A nanobody against a LysR family regulatory protein

The target is a regulatory helix-turn-helix LysR family protein from Gammaproteobacteria, possibly a single domain of it: MQSSTFGQLNIFHAIVAAGSIIGASRLLGIASPSISQALKLLEQHIGLPLFQRSTRKMTLTEAGQRLYDDTKYLVSSLDYALEGVKALKEQPPVRCG

The starting binder is a nanobody: QVQLQESGGGLVQPGGSLRLSCAASGLISRFVIMSWYRQAPGKERELVATTGYYGTNAQYADSVKGRFTISRDNAKNTVSLQMNSLKPEDTAVYYCNLEQFVPGRSTNYWGQGTQVTVSS

This is the structural model for those sequences.
Amino acid sequence: MQSSTFGQLNIFHAIVAAGSIIGASRLLGIASPSISQALKLLEQHIGLPLFQRSTRKMTLTEAGQRLYDDTKYLVSSLDYALEGVKALKEQPPVRCG
Amino acid sequence: QVQLQESGGGLVQPGGSLRLSCAASGLISRFVIMSWYRQAPGKERELVATTGYYGTNAQYADSVKGRFTISRDNAKNTVSLQMNSLKPEDTAVYYCNLEQFVPGRSTNYWGQGTQVTVSS
Repeated sequence: MQSSTFGQLNIFHAIVAAGSIIGASRLLGIASPSISQALKLLEQHIGLPLFQRSTRKMTLTEAGQRLYDDTKYLVSSLDYALEGVKALKEQPPVRCG
Repeated sequence: QVQLQESGGGLVQPGGSLRLSCAASGLISRFVIMSWYRQAPGKERELVATTGYYGTNAQYADSVKGRFTISRDNAKNTVSLQMNSLKPEDTAVYYCNLEQFVPGRSTNYWGQGTQVTVSS
């Protein structure tokens, strides 16, 4: 598990997409306790809860909604950039001459 | 829309090995689950192996555990299934599945399938 804010944000976004910790676990292939811990660390870093505790569904708080809206295109762009660099592994080397 | 193309099927003797590959193309969102299913004649389609975005915590049907290995390459949007110690009961059409998540729902896409035949 990445302990970085990017890793924690990725897990946060997966929870939102899947609608549950179990769904995010299935989506990411990461054990549910690790997902819960990453979310906890992100909330500690932010200083606010990101999901409401009152329901079985993962419902965003005001802070959670703002974080989601403000970061969804940012995390997608970073992920796209990383995948683009990794794609170079499959291309023939560029030759000078 | 997402398109899936399986490859790697064929005829193999019992005890042999095959490696299936599935390439995904089109508008693929960030969060997808990729899986292999199979359907033998006269039987319902069954899940064989599934893995999430990072390729960890893979899940397998009991009948293939220890013999099949699913792996995923996010850079190429591909998923592979290494099939070892093949048995006649593994004979089926193997289908790639991609489940794409958006908040509140998911959408499933299927490939055309690739035939695997295990016979002497």

The site is mostly helical, formed by target residues between Asn10 and Gly29 and between Val75 and Ala87. It presents nonpolar side chains, including Ala17, Ala18, Leu27 and Leu28, among charged ones such as Arg26, Asp79 and Glu83. The nanobody, numbered sequentially along its chain, meets it with all three CDR loops.

All structures and effects on binding here are computed, not measured. Each trial mutates the incumbent, the best design so far, and is compared with it.

If F101W were made, binding would probably be compromised. In CDR3, Phe101 rests against the target's Ala17, Ala18 and Leu27, whereas the tryptophan variant cannot be placed reliably on the target. The larger indole may not fit this patch.

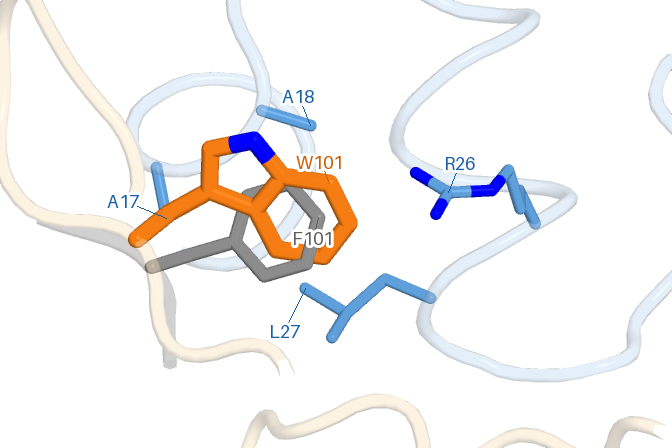
F101W overlaid on the earlier pose near target Ala17, Ala18, Arg26 and Leu27, with the old side chain gray, the new one orange and target residues blue. Throughout, dashed lines are the polar contacts of just the one model drawn; the text counts only contacts that most of the models share.

Adding R30I/F31M/Y53F should make binding weaker. In CDR1, Arg30 hydrogen-bonds to target Asn10 and pairs with Asp79, while Phe31 covers His13, Ala14, Ala17 and Leu27. In CDR2, Tyr53 also hydrogen-bonds to Asp79. The variant has no dependable pose, perhaps because neither isoleucine nor phenylalanine can satisfy that carboxylate, though the mutations cannot be judged separately.

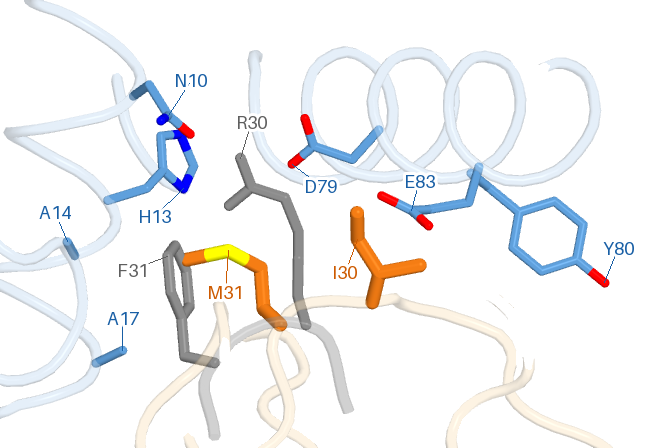
R30I and F31M near target Asn10, His13, Ala17 and Asp79.

For Y54F/F101Y, the predicted consequence is a loss of binding. CDR2's Tyr54, which lies against target Leu28, gives up a hydroxyl, and Phe101 acquires one beside a nonpolar patch. Burying that group could be costly, but the complex is too uncertain to show which change matters.

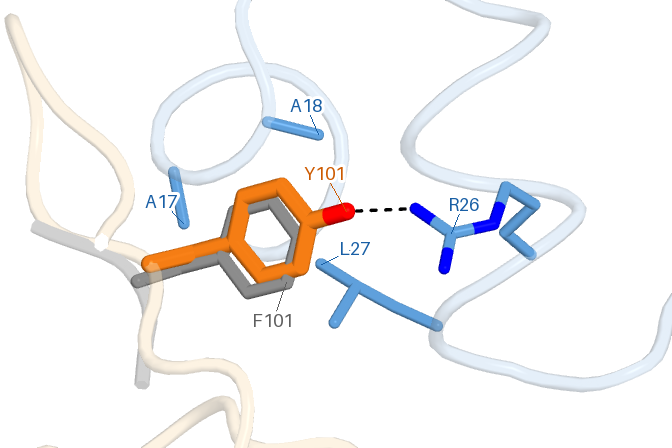
F101Y beside target Ala17, Ala18, Arg26 and Leu27.

R30Y/I33Y/F101K may render the binder less potent. It removes the Arg30 salt bridge, enlarges CDR1's Ile33 where it meets target Arg26 and Leu27, and replaces the Phe101 ring with a charged chain. Any of these could explain why no convincing pose emerges.

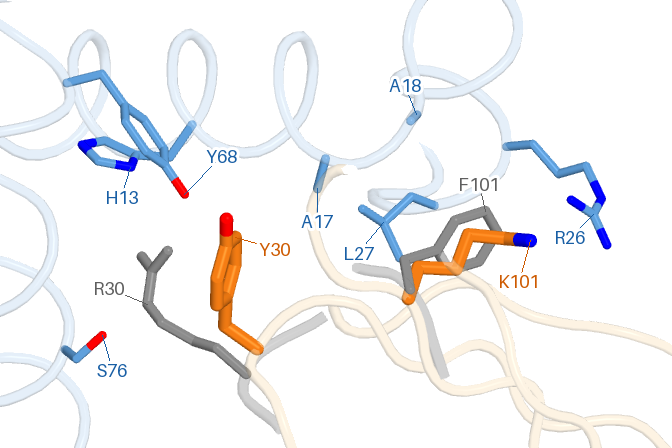
R30Y and F101K superimposed on the earlier pose, with target His13, Ala17, Arg26, Leu27 and Ser76.

With Y53R, modelled binding is enhanced. The backbone hydrogen bond to target Leu27 survives, and the side-chain hydrogen bond to Asp79 becomes a salt bridge. A long, positive side chain appears to suit this acidic face of the helix. The variant becomes the incumbent.

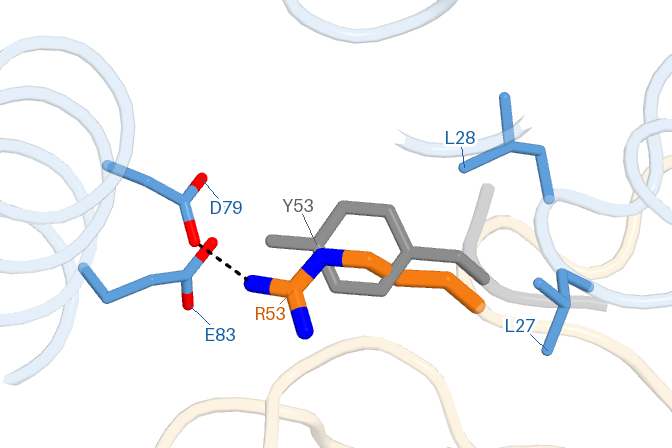
Y53R among target Leu27, Leu28, Asp79 and Glu83.

The computed outcome for R30I/F31P/G55R is a large loss, and no reliable complex is found. Arg30's polar bonds and Phe31's ring go together, and proline constrains the CDR1 backbone. Meanwhile CDR2's Gly55, which only grazes target Leu28, takes on a bulky charge. The damage cannot be apportioned.

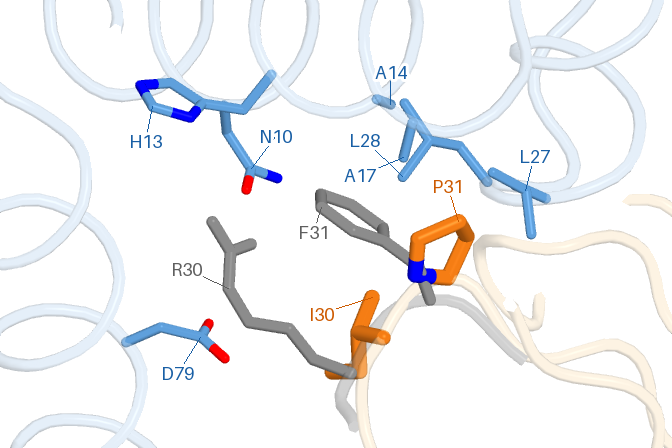
F31P and R30I laid over the earlier pose near target Asn10, His13, Ala17, Leu27 and Asp79.

If P103G/R105T were introduced into CDR3, binding would probably improve. Pro103 leans on target Ala17 and Arg105 has no lasting contact, while their replacements only brush the surface. The new bonds lie elsewhere: the binder's Gly104 makes a backbone hydrogen bond to Ala17, Tyr54 hydrogen-bonds to Asp79, and framework Asn74 to Glu83. A more flexible loop may settle better against the helix end. Both mutations are carried forward.

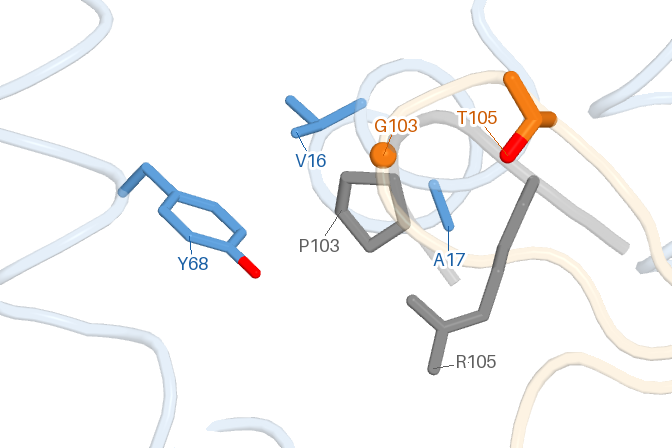
P103G and R105T with target Val16, Ala17 and Tyr68.

Adding Y54N should leave binding about the same. Tyr54 now hydrogen-bonds to target Asn10 and Asp79 and touches Leu28. The shorter asparagine keeps none of this, and Arg30's salt bridge also lapses. The contacts do not explain why these losses cost so little. The incumbent stands.

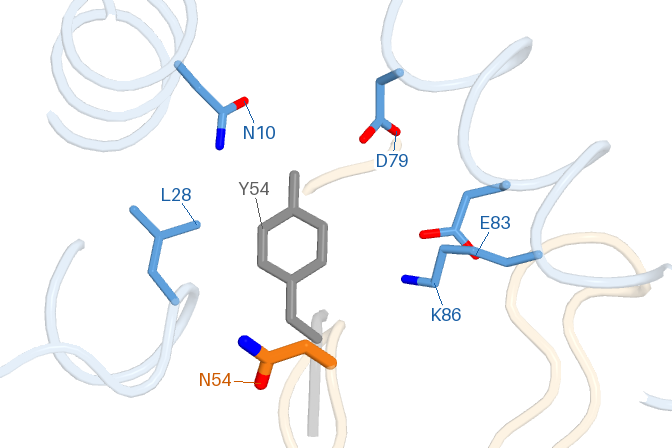
Y54N near target Asn10, Leu28, Asp79 and Glu83.

For I33N, the expected consequence is weaker binding. Ile33 fits against target Arg26 and Leu27, which asparagine hardly reaches, and the binder's Asn74 loses its hold on Glu83. Leucine and the aliphatic stem of arginine probably call for a hydrophobic partner here.

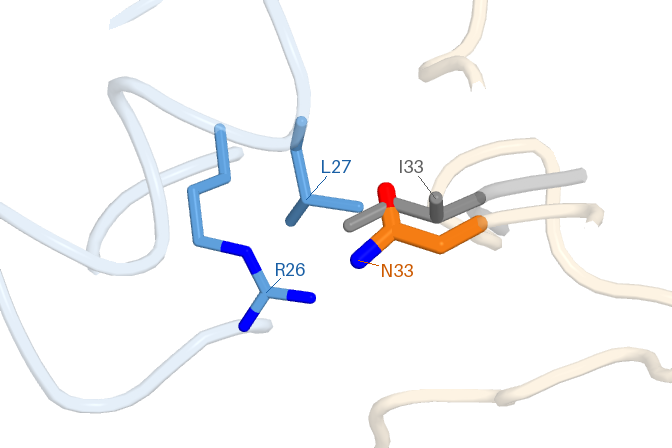
I33N opposite target Arg26 and Leu27.

Y54L/F101L may render the binder much less potent. Leu54 touches the target's Leu28 and Ile30 but cannot make the tyrosine's hydrogen bonds, and the Asn74 bond to Glu83 disappears. Leu101 still meets Ala18 and Leu27. Since position 54 tolerates asparagine, suspicion falls on the missing Phe101 ring, although neither leucine is tested alone.

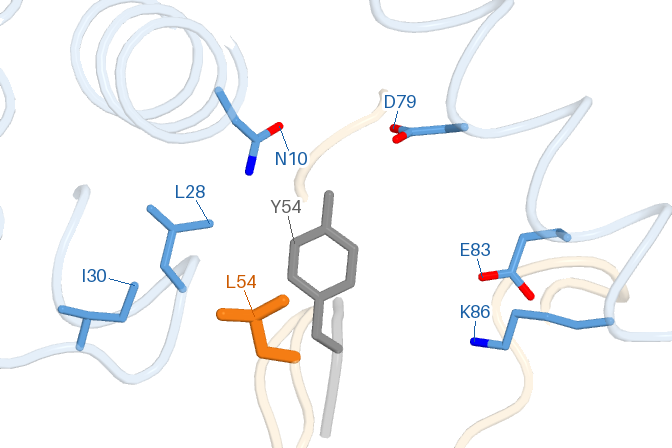
Y54L near target Asn10, Leu28, Ile30 and Asp79.

With I33P/G104L, predicted binding is sharply diminished, and the pose is uncertain. Proline replaces the isoleucine that meets target Arg26 and Leu27, while leucine adds bulk where the Gly104 backbone bonds to Ala17. Either could distort its loop.

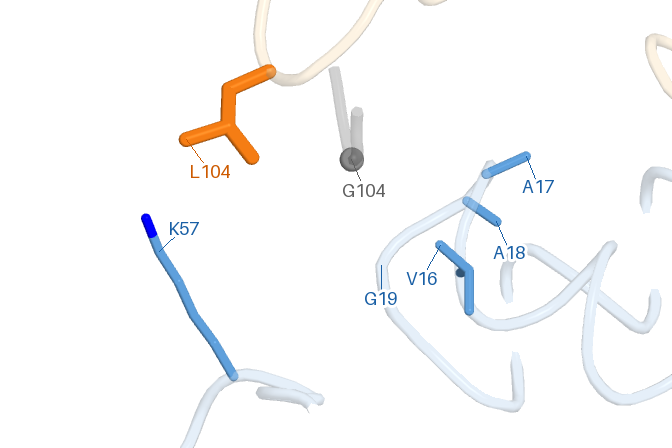
G104L placed on the earlier pose beside target Val16, Ala17, Ala18 and Gly19.

The computed outcome for V32N/Y54R is a wash. In CDR1, valine and asparagine at position 32 both merely skim target Leu27. Arg54 makes only glancing contact with Asn10 and Asp79, and both Arg30's salt bridge and Arg53's backbone bond drop out. Again the lost contacts have no evident cost, and the incumbent stays.

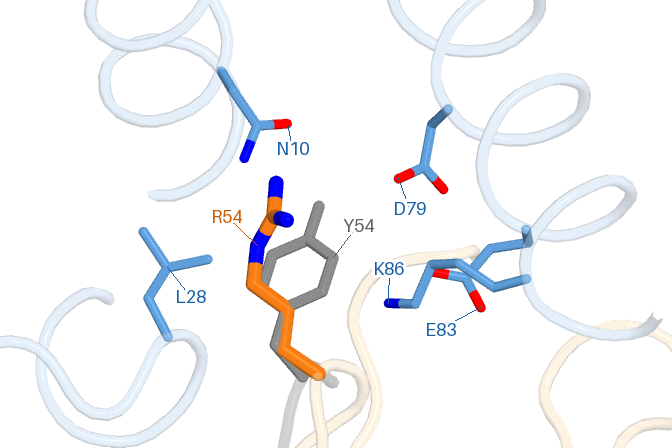
Y54R near target Asn10, Leu28, Asp79 and Glu83.

If G55T were made, binding would probably be essentially untouched. Neither residue holds a contact with the target, and this part of CDR2 seems to have room for a small branched side chain. The mutation is not kept.

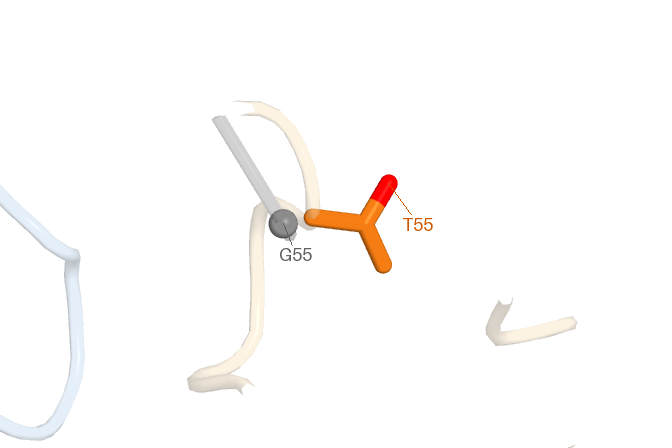
G55T, with no target residue near enough to draw.

Adding Y54N/G55T/T56D to CDR2 should make little difference to binding. Asn54 trades the tyrosine's contacts for a hydrogen bond to the backbone of target Gly29, while Thr55 and Asp56 stay clear of the surface. Target Glu83 gains a salt bridge from Arg53 and contact with framework Ala75. Gains and losses may cancel, and the incumbent remains.

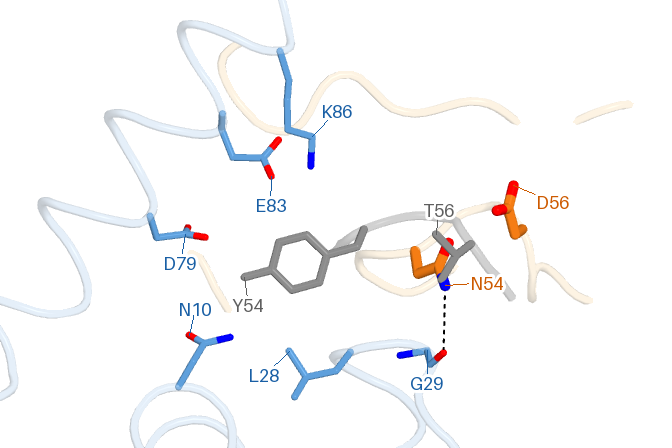
Y54N and T56D with target Leu28, Gly29, Asp79 and Glu83.

For F31H/G104E, the predicted consequence is a large loss. His31 retains target Ala17 and Leu27 but not His13 or Ala14. Glu104 forms a salt bridge with the target's Lys57 in place of glycine's backbone bond to Ala17. Arg53's backbone bond also goes, and framework Asp73 comes close to the like-charged Glu83. The new ion pair apparently cannot offset the poorer fit.

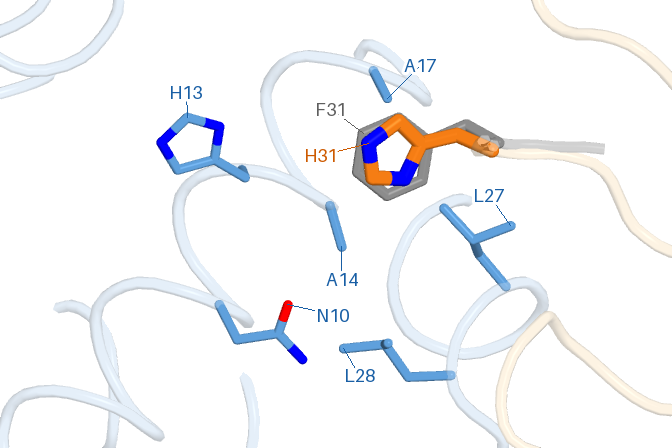
F31H facing target His13, Ala14, Ala17 and Leu27.

Y54N/G55T/Q100E may render the binder far more potent. Asn54 exchanges the tyrosine's contacts for one with target Gly29, and Arg53 now lies along Leu28 and pairs with Glu83. Thr55 has no stable contact, nor does CDR3 position 100 before or after mutation. Y54N/G55T and the Glu83 salt bridge give no net gain alongside T56D, so the contacts do not explain the size of this effect. Glu100 might act through loop shape or overall charge, but it is never tested alone. All three mutations are kept.

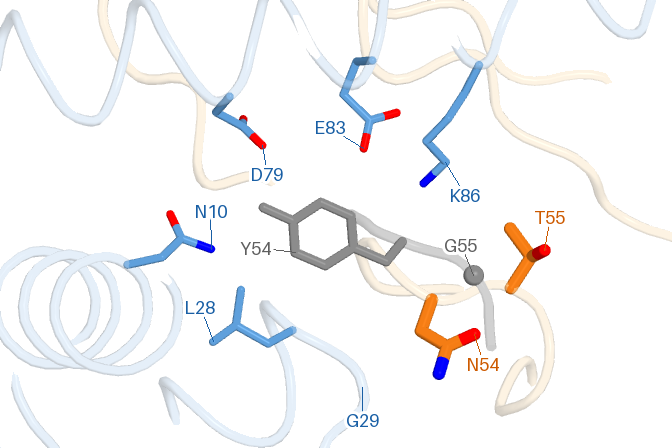
Y54N and G55T near target Leu28, Gly29, Asp79 and Glu83.

The best design overall carries Y53R/Y54N/G55T/Q100E/P103G/R105T. It has a confidently modelled interface and is predicted to bind far better than the start: QVQLQESGGGLVQPGGSLRLSCAASGLISRFVIMSWYRQAPGKERELVATTGRNTTNAQYADSVKGRFTISRDNAKNTVSLQMNSLKPEDTAVYYCNLEEFVGGTSTNYWGQGTQVTVSS

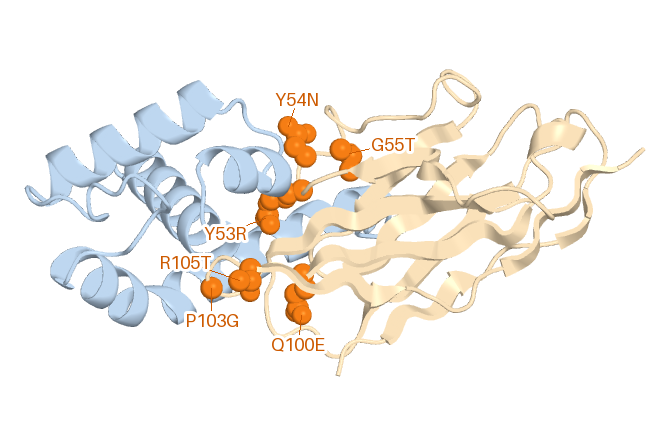
The final complex, with the target pale blue, the binder pale orange and the mutated side chains as orange spheres.

The predictions favor a hydrophobic center around target Leu27, supplied by the binder's Phe31, Ile33 and Phe101. Position 33 prefers isoleucine to asparagine, and position 101 prefers phenylalanine to tryptophan. Every variant that alters one of these three fares worse, though usually with other mutations present.

Around that center they favor complementary charge: binder Arg30 and Arg53 at target Asp79, Arg53 also at Glu83, and binder Glu99 at target Arg26, a pairing that is never varied. In CDR3 they favor Gly103 with Thr105, and a Gly104 whose backbone can bond to target Val16 and Ala17. Positions 54 and 55 are more permissive, and the preferred combination joins Asn54 and Thr55 with Glu100. The changes to avoid are disturbing the hydrophobic center and, on the evidence of combined mutations, removing Arg30, putting proline in CDR1 or enlarging Gly104.